Interviewer: The target is a cyclic nucleotide-binding domain-containing protein from Alphaproteobacteria.

Target sequence: MVQNNEILTLLKTELVDQLGTKGVDLFNQLNVSDWGAFFRIGERLLFEQNSVILHAGRRGEAIYFLTQGQVRVEQNNNQETVQLAQLESGCIFGEMAFLDGEQVSADVIADSHVEVIQVAYRDLEKLIEEDDAFSCHFYQSLAVTLSRRLRATNKIISQLN

Starting minibinder sequence: GAEERRRRDRRRLIVMSSLFKLFLRQAIAAIRAARADGNVSPEEVRRRKEKAVAFLEEMVQMMEEIVKGQPAAMQEEVARLRRRLDAFRNA

Predicted complex (target, then binder):
């Protein structure tokens, strides 16, 4: 009989492998001109281990590209902390609140020394409004990212059955 | 003015350098993995490497243009990034 902590360990291992072990998908979706636009509006930020980068329940204000280090995604439910994911360099986060306008759904916490490129929603919205080609490539990139994350989640769920 | 443009270009170079280093590390890792994968032909490995190098080449050219207005220390930083790309290309 599979115990609950064995199931949670399998979920964490499979999800982390799917989210954190492959290269950066974004340079396959954005061309150099698109990245040039990000260079103009992005800002490099550094975080020490255990710094909270995104706080669950707060309004989302920026998208982050993780360029060095690792972050963990945690949810606090009923006095328990559950790690939902670990993201490696090359991953993006903060994008869901940008897309759907909901509050940040989980804490994102530095799990090492972390470097990110922060792009404020306000600056991103202006770029999207002003540059149709960038807008198309950006949303295509996000769609691919979300599709891959959904496939990873579905694989884990199917392995539990 | 000129000072404000220099500050904006410095910020852009910092961001570009961070992303270039990430993309180069990922390209190196991806090519190493593809060479080790028995299901990926040498021709496909060459094609993937050429695509990655072309992308990174455009980035470093952009940095080389921007850095012309910056101090020598920043020019040397970009030159080091160029050398890393050249090493990857020739590996």
């Amino acid at each position: 009989m599979v115990q609950n902590n064995e199931i949670l360990t399998l979920l964490k291992t499979e999800l982390v492998d799917q989210l954190g072990t492959k290269g950066v998908d974004l340079f396959n979706q954005l061309n150099v001109s698109d990245w040039g636009a990000f260079f103009r509006i992005g800002e490099r930020l550094l975080f020490e281990q255990n710094s909270v980068i995104l706080h669950a329940g707060r309004r989302g204000e920026a998208i982050y590209f993780l360029t060095q280090g690792q972050v963990r995604v945690e949810q606090n439910n009923n006095q328990e902390t559950v790690q939902l994911a670990q993201l490696e360099s090359g991953c993006i986060f903060g994008e869901m609140a940008f897309l759907d306008g909901e509050q940040v759904s989980a804490d994102v916490i530095a799990d090492s020394h972390v470097e990110v490129i922060q792009v404020a929603y306000r600056d991103l919205e202006k770029l999207i409004e002003e540059d149709d080609a960038f807008s198309c490539h950006f949303y295509q990139s996000l769609a691919v990212t979300l599709s891959r994350r959904l496939r990873a989640t579905n694989k884990i769920i199917s392995q539990l059955n | 003015g000129a000072e404000e443009r220099r500050r904006r270009d410095r910020r852009r170079l910092i961001v570009m350098s961070s992303l270039f280093k990430l993309f180069l590390r990922q390209a190196i890792a991806a090519i190493r993995a593809a060479r080790a994968d028995g299901n990926v032909s040498p021709e496909e490995v060459r094609r993937r490497k050429e695509k990655a190098v072309a992308f990174l080449e455009e980035m470093v050219q952009m940095m080389e243009e921007i850095v012309k207005g910056q101090p020598a220390a920043m020019q040397e930083e970009v030159a080091r990034l160029r050398r890393r790309l050249d090493a990857f290309r020739n590996a």

Designer: All structures and binding effects here are computed predictions, not experimental measurements.

Interviewer: What does Ser17→Thr, in the binder's first helix, do to the interaction?

Designer: It tightens the predicted interaction, so this design becomes the current lead. The contacts don't explain why: neither residue steadily touches the target, and binder Arg11 even loses its hydrogen bond to the backbone of target Arg40.

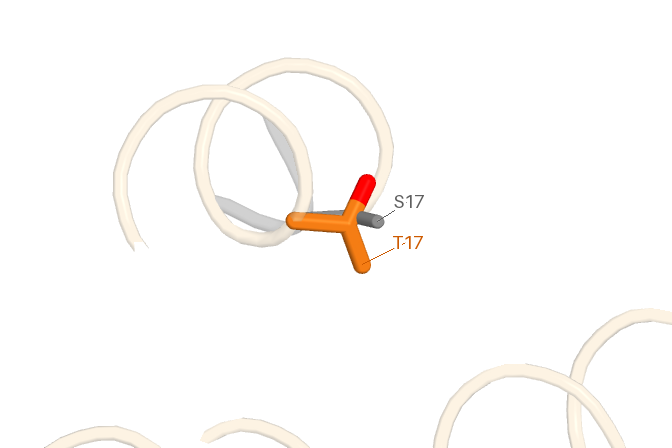
Ser17→Thr, with the old side chain gray and the new one orange; target residues, blue in these close-ups, are too distant to appear. In every panel, a dashed line is a polar contact in that particular model; the description keeps to bonds found in a majority of the models.

Interviewer: Is Ala36→Gln, further along that helix, worth keeping?

Designer: Not especially; predicted binding barely changes. Neither side chain has a lasting target contact. Binder Arg12 comes near the similarly charged target Arg40, at no apparent cost.

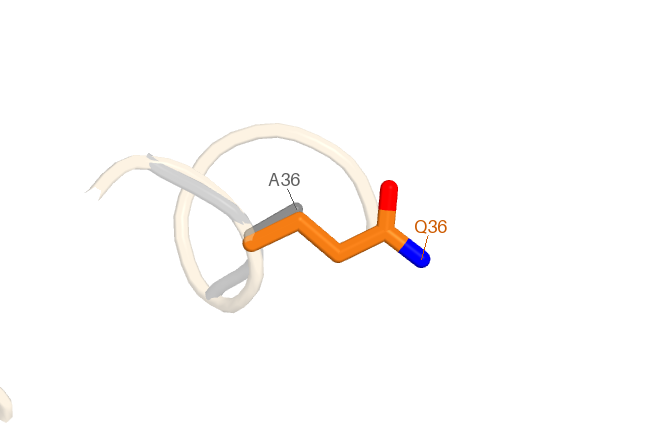
Ala36→Gln, with no target residue close enough to draw.

Interviewer: What would you expect from Leu19→Gln + Glu58→Tyr?

Designer: Far weaker binding, likely, and the prediction can't place the binder reliably. In the current lead, Leu19 sits against the target's Trp35, Phe39, Thr67 and Ile117, while Glu58, on the second helix, touches target Val32. Burying polar glutamine in that greasy patch could be costly, but the tyrosine may also be responsible.

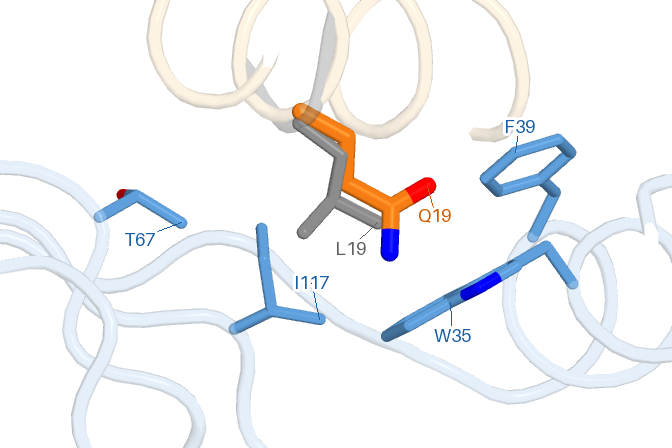
Leu19→Gln, with target Trp35, Phe39, Thr67 and Ile117.

Interviewer: Does Arg32→Ala raise, lower or preserve binding?

Designer: It preserves predicted binding. This first-helix position makes no consistent target contact either way, so its positive charge seems dispensable. The current lead stays.

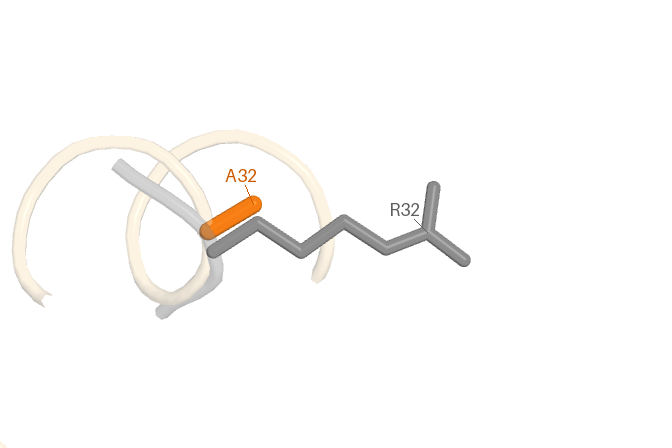
Arg32→Ala, with no target residue within drawing range.

Interviewer: How does Phe23→Leu affect the interaction?

Designer: It loosens the predicted interaction greatly. From the first helix, Phe23 rests on target Trp35, whereas leucine meets target Phe27 instead. Binder Gln26 picks up target Val24, and binder Leu19 loses target Thr67. I infer that the aromatic pairing with Trp35 is hard to replace.

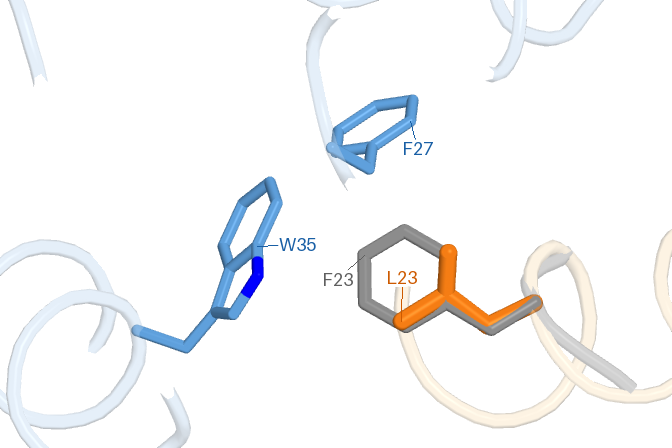
Phe23→Leu, with target Phe27 and Trp35.

Interviewer: Would you keep Phe55→Leu, on the second helix?

Designer: No, computed binding declines sharply. Phe55 covers the target's Asn31, Val32 and Trp35, while leucine only grazes Val32. Binder Leu19 again loses target Thr67. Leucine is hydrophobic too, but apparently lacks the reach and flat face needed to meet Trp35.

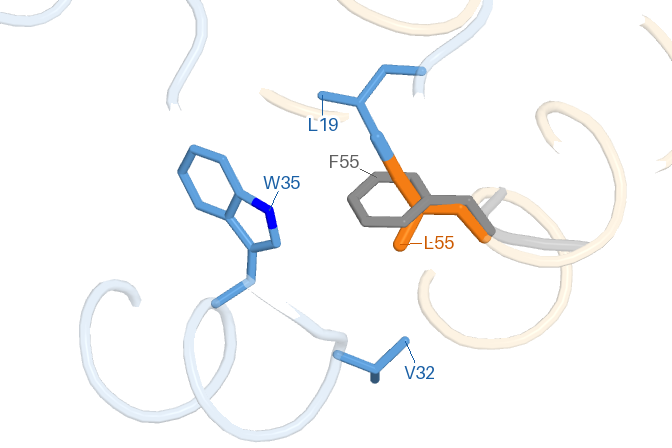
Phe55→Leu, with the target's Leu19, Val32 and Trp35.

Interviewer: What do you expect from Leu19→Ile?

Designer: Roughly unchanged binding in the model, so leucine stays for now. Isoleucine keeps target Trp35, Phe39 and Ile117, and trades Thr67 for Phe65. A similarly sized hydrophobic side chain seems to fill this patch equally well.

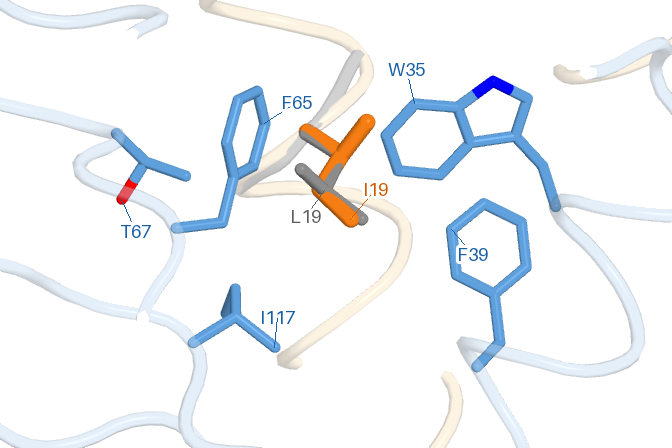
Leu19→Ile, with target Trp35, Phe39, Phe65, Thr67 and Ile117.

Interviewer: Which way does Leu22→Phe move binding?

Designer: It lowers predicted binding. Leu22, on the first helix, lies against target Thr67 and the loop-to-strand pair Ser89 and Gly90. Phenylalanine keeps those and adds target Phe65, while binder Leu19 shifts from Thr67 to Phe65. The ring may be too bulky here, despite its extra reach.

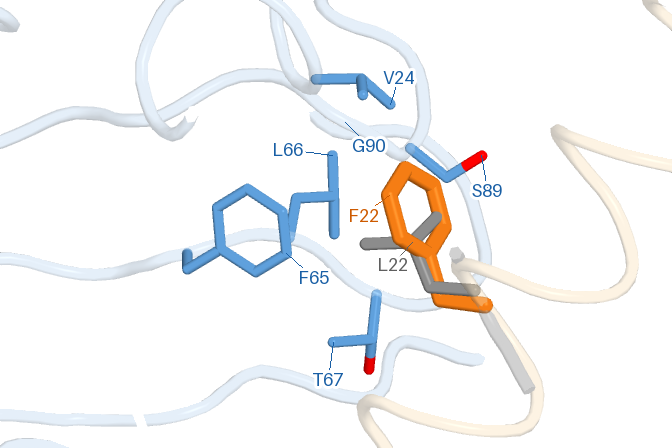
Leu22→Phe, with target Phe65, Thr67, Ser89 and Gly90 among the residues drawn.

Interviewer: What does Leu19→Phe do to the interaction?

Designer: It tightens it in the prediction, and the mutation joins Thr17 in the current lead. Phenylalanine holds leucine's partners, target Trp35, Phe39, Thr67 and Ile117, and adds Phe65, which isoleucine reaches only while giving up Thr67. The ring probably fills this aromatic-lined patch more completely. Binder Ser18 also gains target Ile117, though binder Met62 loses target Phe39.

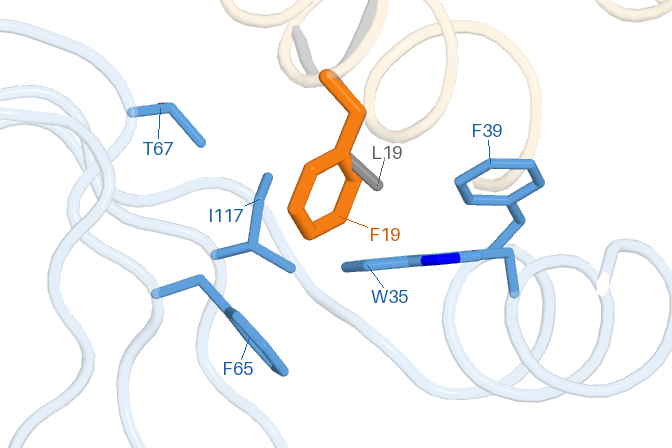
Leu19→Phe, with target Trp35, Phe39, Phe65, Thr67 and Ile117.

Interviewer: Is Ile14→Thr + Met59→Ile worth adopting?

Designer: Yes, predicted binding improves, and both enter the current lead. Position 14, on the first helix, still meets target Arg44, and position 59, on the second, still meets target Phe39. Binder Met62 regains Phe39. Polar threonine may suit the arginine, or the less flexible isoleucine may firm up the packing, but neither mutation can be credited alone.

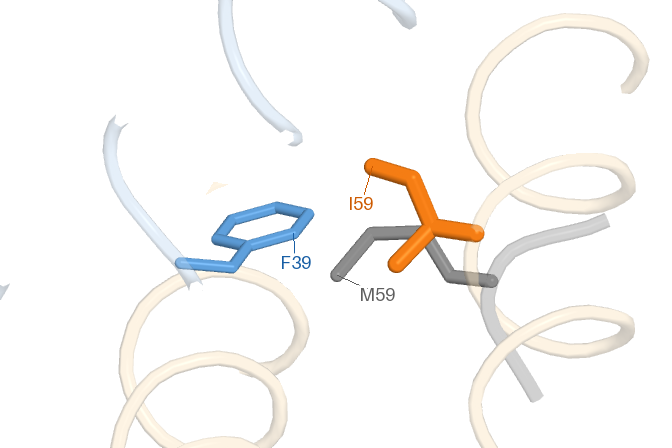
Met59→Ile, with target Phe39.

Interviewer: What would you expect with Ala30→Gln?

Designer: About the same predicted binding, so it isn't carried forward. Neither residue at this first-helix position engages the target steadily, so the added amide seems to have little to do.

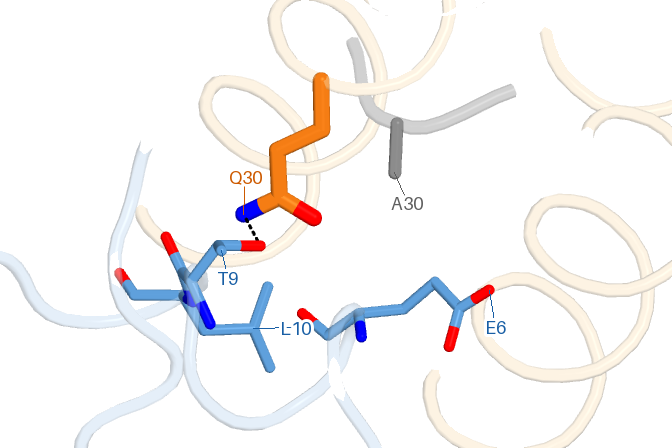
Ala30→Gln, with target Glu6, Thr9 and Leu10.

Interviewer: Does Leu22→Gly raise, lower or preserve binding?

Designer: It lowers computed binding. Glycine only brushes target Thr67 and Ser89, loses Gly90, and the binder shifts. New hydrogen bonds, from binder Ser18 to target Thr67 and from binder Gln26 to the target's Ser89 backbone, evidently don't compensate. Glycine can also destabilize a helix. With phenylalanine faring worse too, this spot seems to favor leucine's intermediate size.

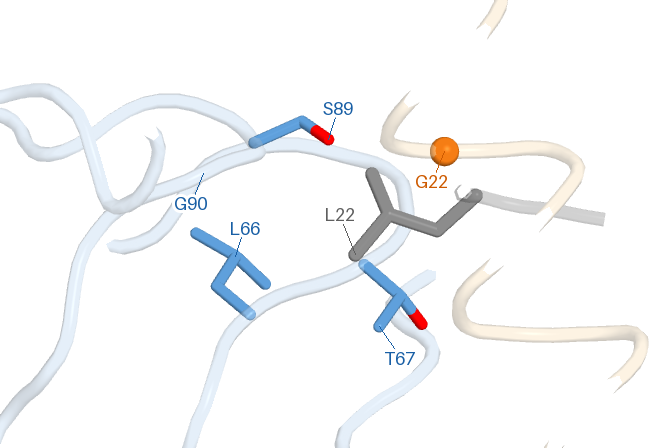
Leu22→Gly, with target Leu66, Thr67, Ser89 and Gly90.

Interviewer: What does Val15→Trp + Phe55→Met do to the interaction?

Designer: It loosens the predicted interaction drastically, leaving no trustworthy bound arrangement. In the current lead, Val15 on the first helix nestles among target Phe39, Gly42, Glu43 and Ile117, and Phe55 meets target Val32 and Trp35. Tryptophan may overfill the first site, while methionine removes the ring from the second. Either could account for the result.

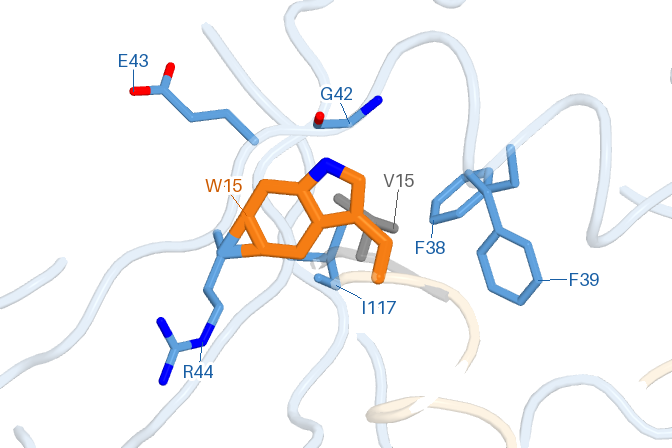
Val15→Trp, with target Phe38, Phe39, Gly42, Glu43, Arg44 and Ile117.

Interviewer: Would Met62→Gln be worth keeping?

Designer: Not particularly; modelled binding hardly moves. Methionine, on the second helix, leans on target Phe39, while glutamine just skims target Val32. That methionine contact appears to be peripheral.

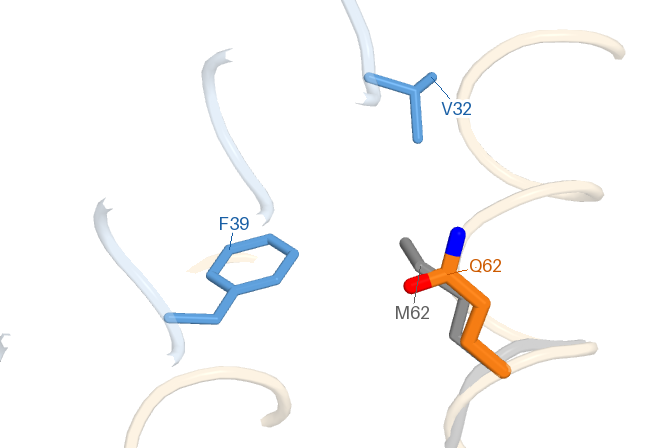
Met62→Gln, with target Val32 and Phe39.

Interviewer: What do you expect from Val15→Met?

Designer: Much weaker binding, probably. Methionine keeps valine's partners and extends to target Arg44, and binder Gln26 and Ile59 gain contacts. However, binder Arg12 loses target Phe39, Ser18 loses target Ile117, and Phe19 loses target Thr67. The longer side chain may prop the helix out of its best fit, which would also agree with the tryptophan design.

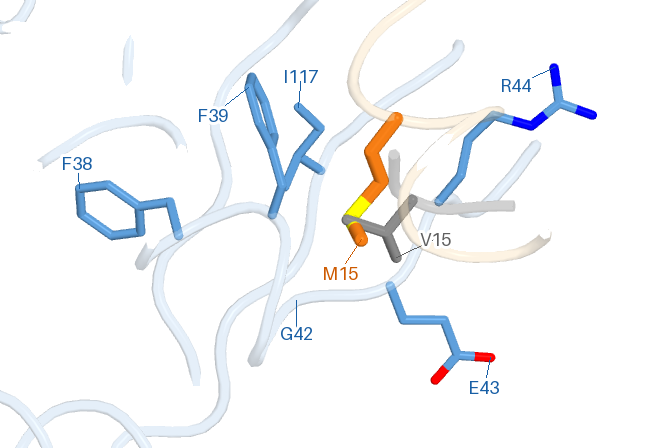
Val15→Met, with target Phe38, Phe39, Gly42, Glu43, Arg44 and Ile117.

Interviewer: Does Met16→Thr raise, lower or preserve binding?

Designer: It preserves predicted binding, and the current lead stands. Threonine touches target Phe39 from the first helix as methionine does, although the binder shifts and its Ser18 no longer rests on target Thr67. The position seems not to need a long side chain.

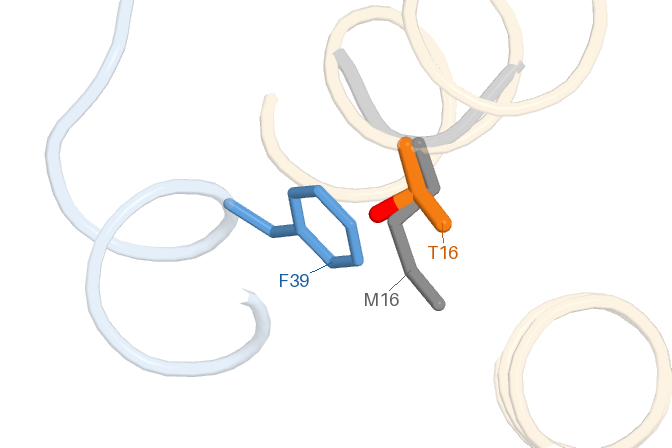
Met16→Thr, with target Phe39.

Interviewer: Which design comes out best overall?

Designer: The one carrying Ile14→Thr + Ser17→Thr + Leu19→Phe + Met59→Ile. It is predicted to bind far better than the starting design, with a confidently modelled interface.

Its sequence is: GAEERRRRDRRRLTVMTSFFKLFLRQAIAAIRAARADGNVSPEEVRRRKEKAVAFLEEIVQMMEEIVKGQPAAMQEEVARLRRRLDAFRNA

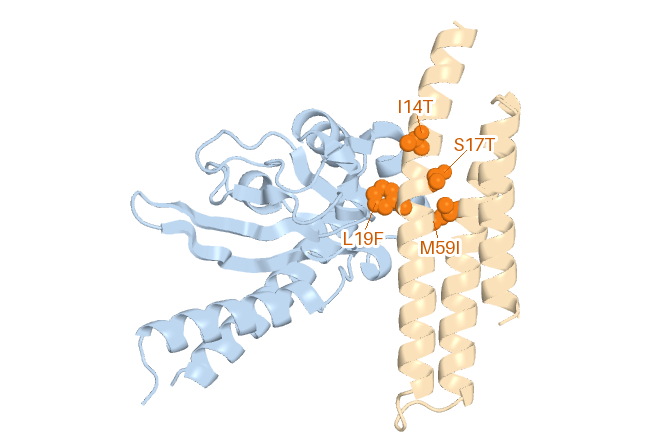
The final complex, with the target pale blue, the binder pale orange and the side chains that differ from the start as orange spheres.

Interviewer: What does this target want from a binder?

Designer: The predictions favor well-fitted hydrophobic packing around the target's helical Trp35 and Phe39 and its strand residues Phe65, Thr67 and Ile117. On the binder, that means phenylalanine at 19 to span the patch, phenylalanines at 23 and 55 against Trp35, compact valine at 15, and mid-sized leucine at 22. Binder Ser18 and Arg25 add modelled hydrogen bonds to target Glu115 and the Thr67 backbone, though neither is varied here. Thr14 and Ile59 are favored as a pair, and Thr17 for reasons the contacts don't reveal. Binder positions 16, 30, 32, 36 and 62 tolerate the mutations tried.

The predictions argue against removing the rings at 23 or 55, enlarging 15, or making 22 much larger or smaller, and more tentatively against a polar residue at 19. Reaching more of the target appears to help only where there is room for the side chain.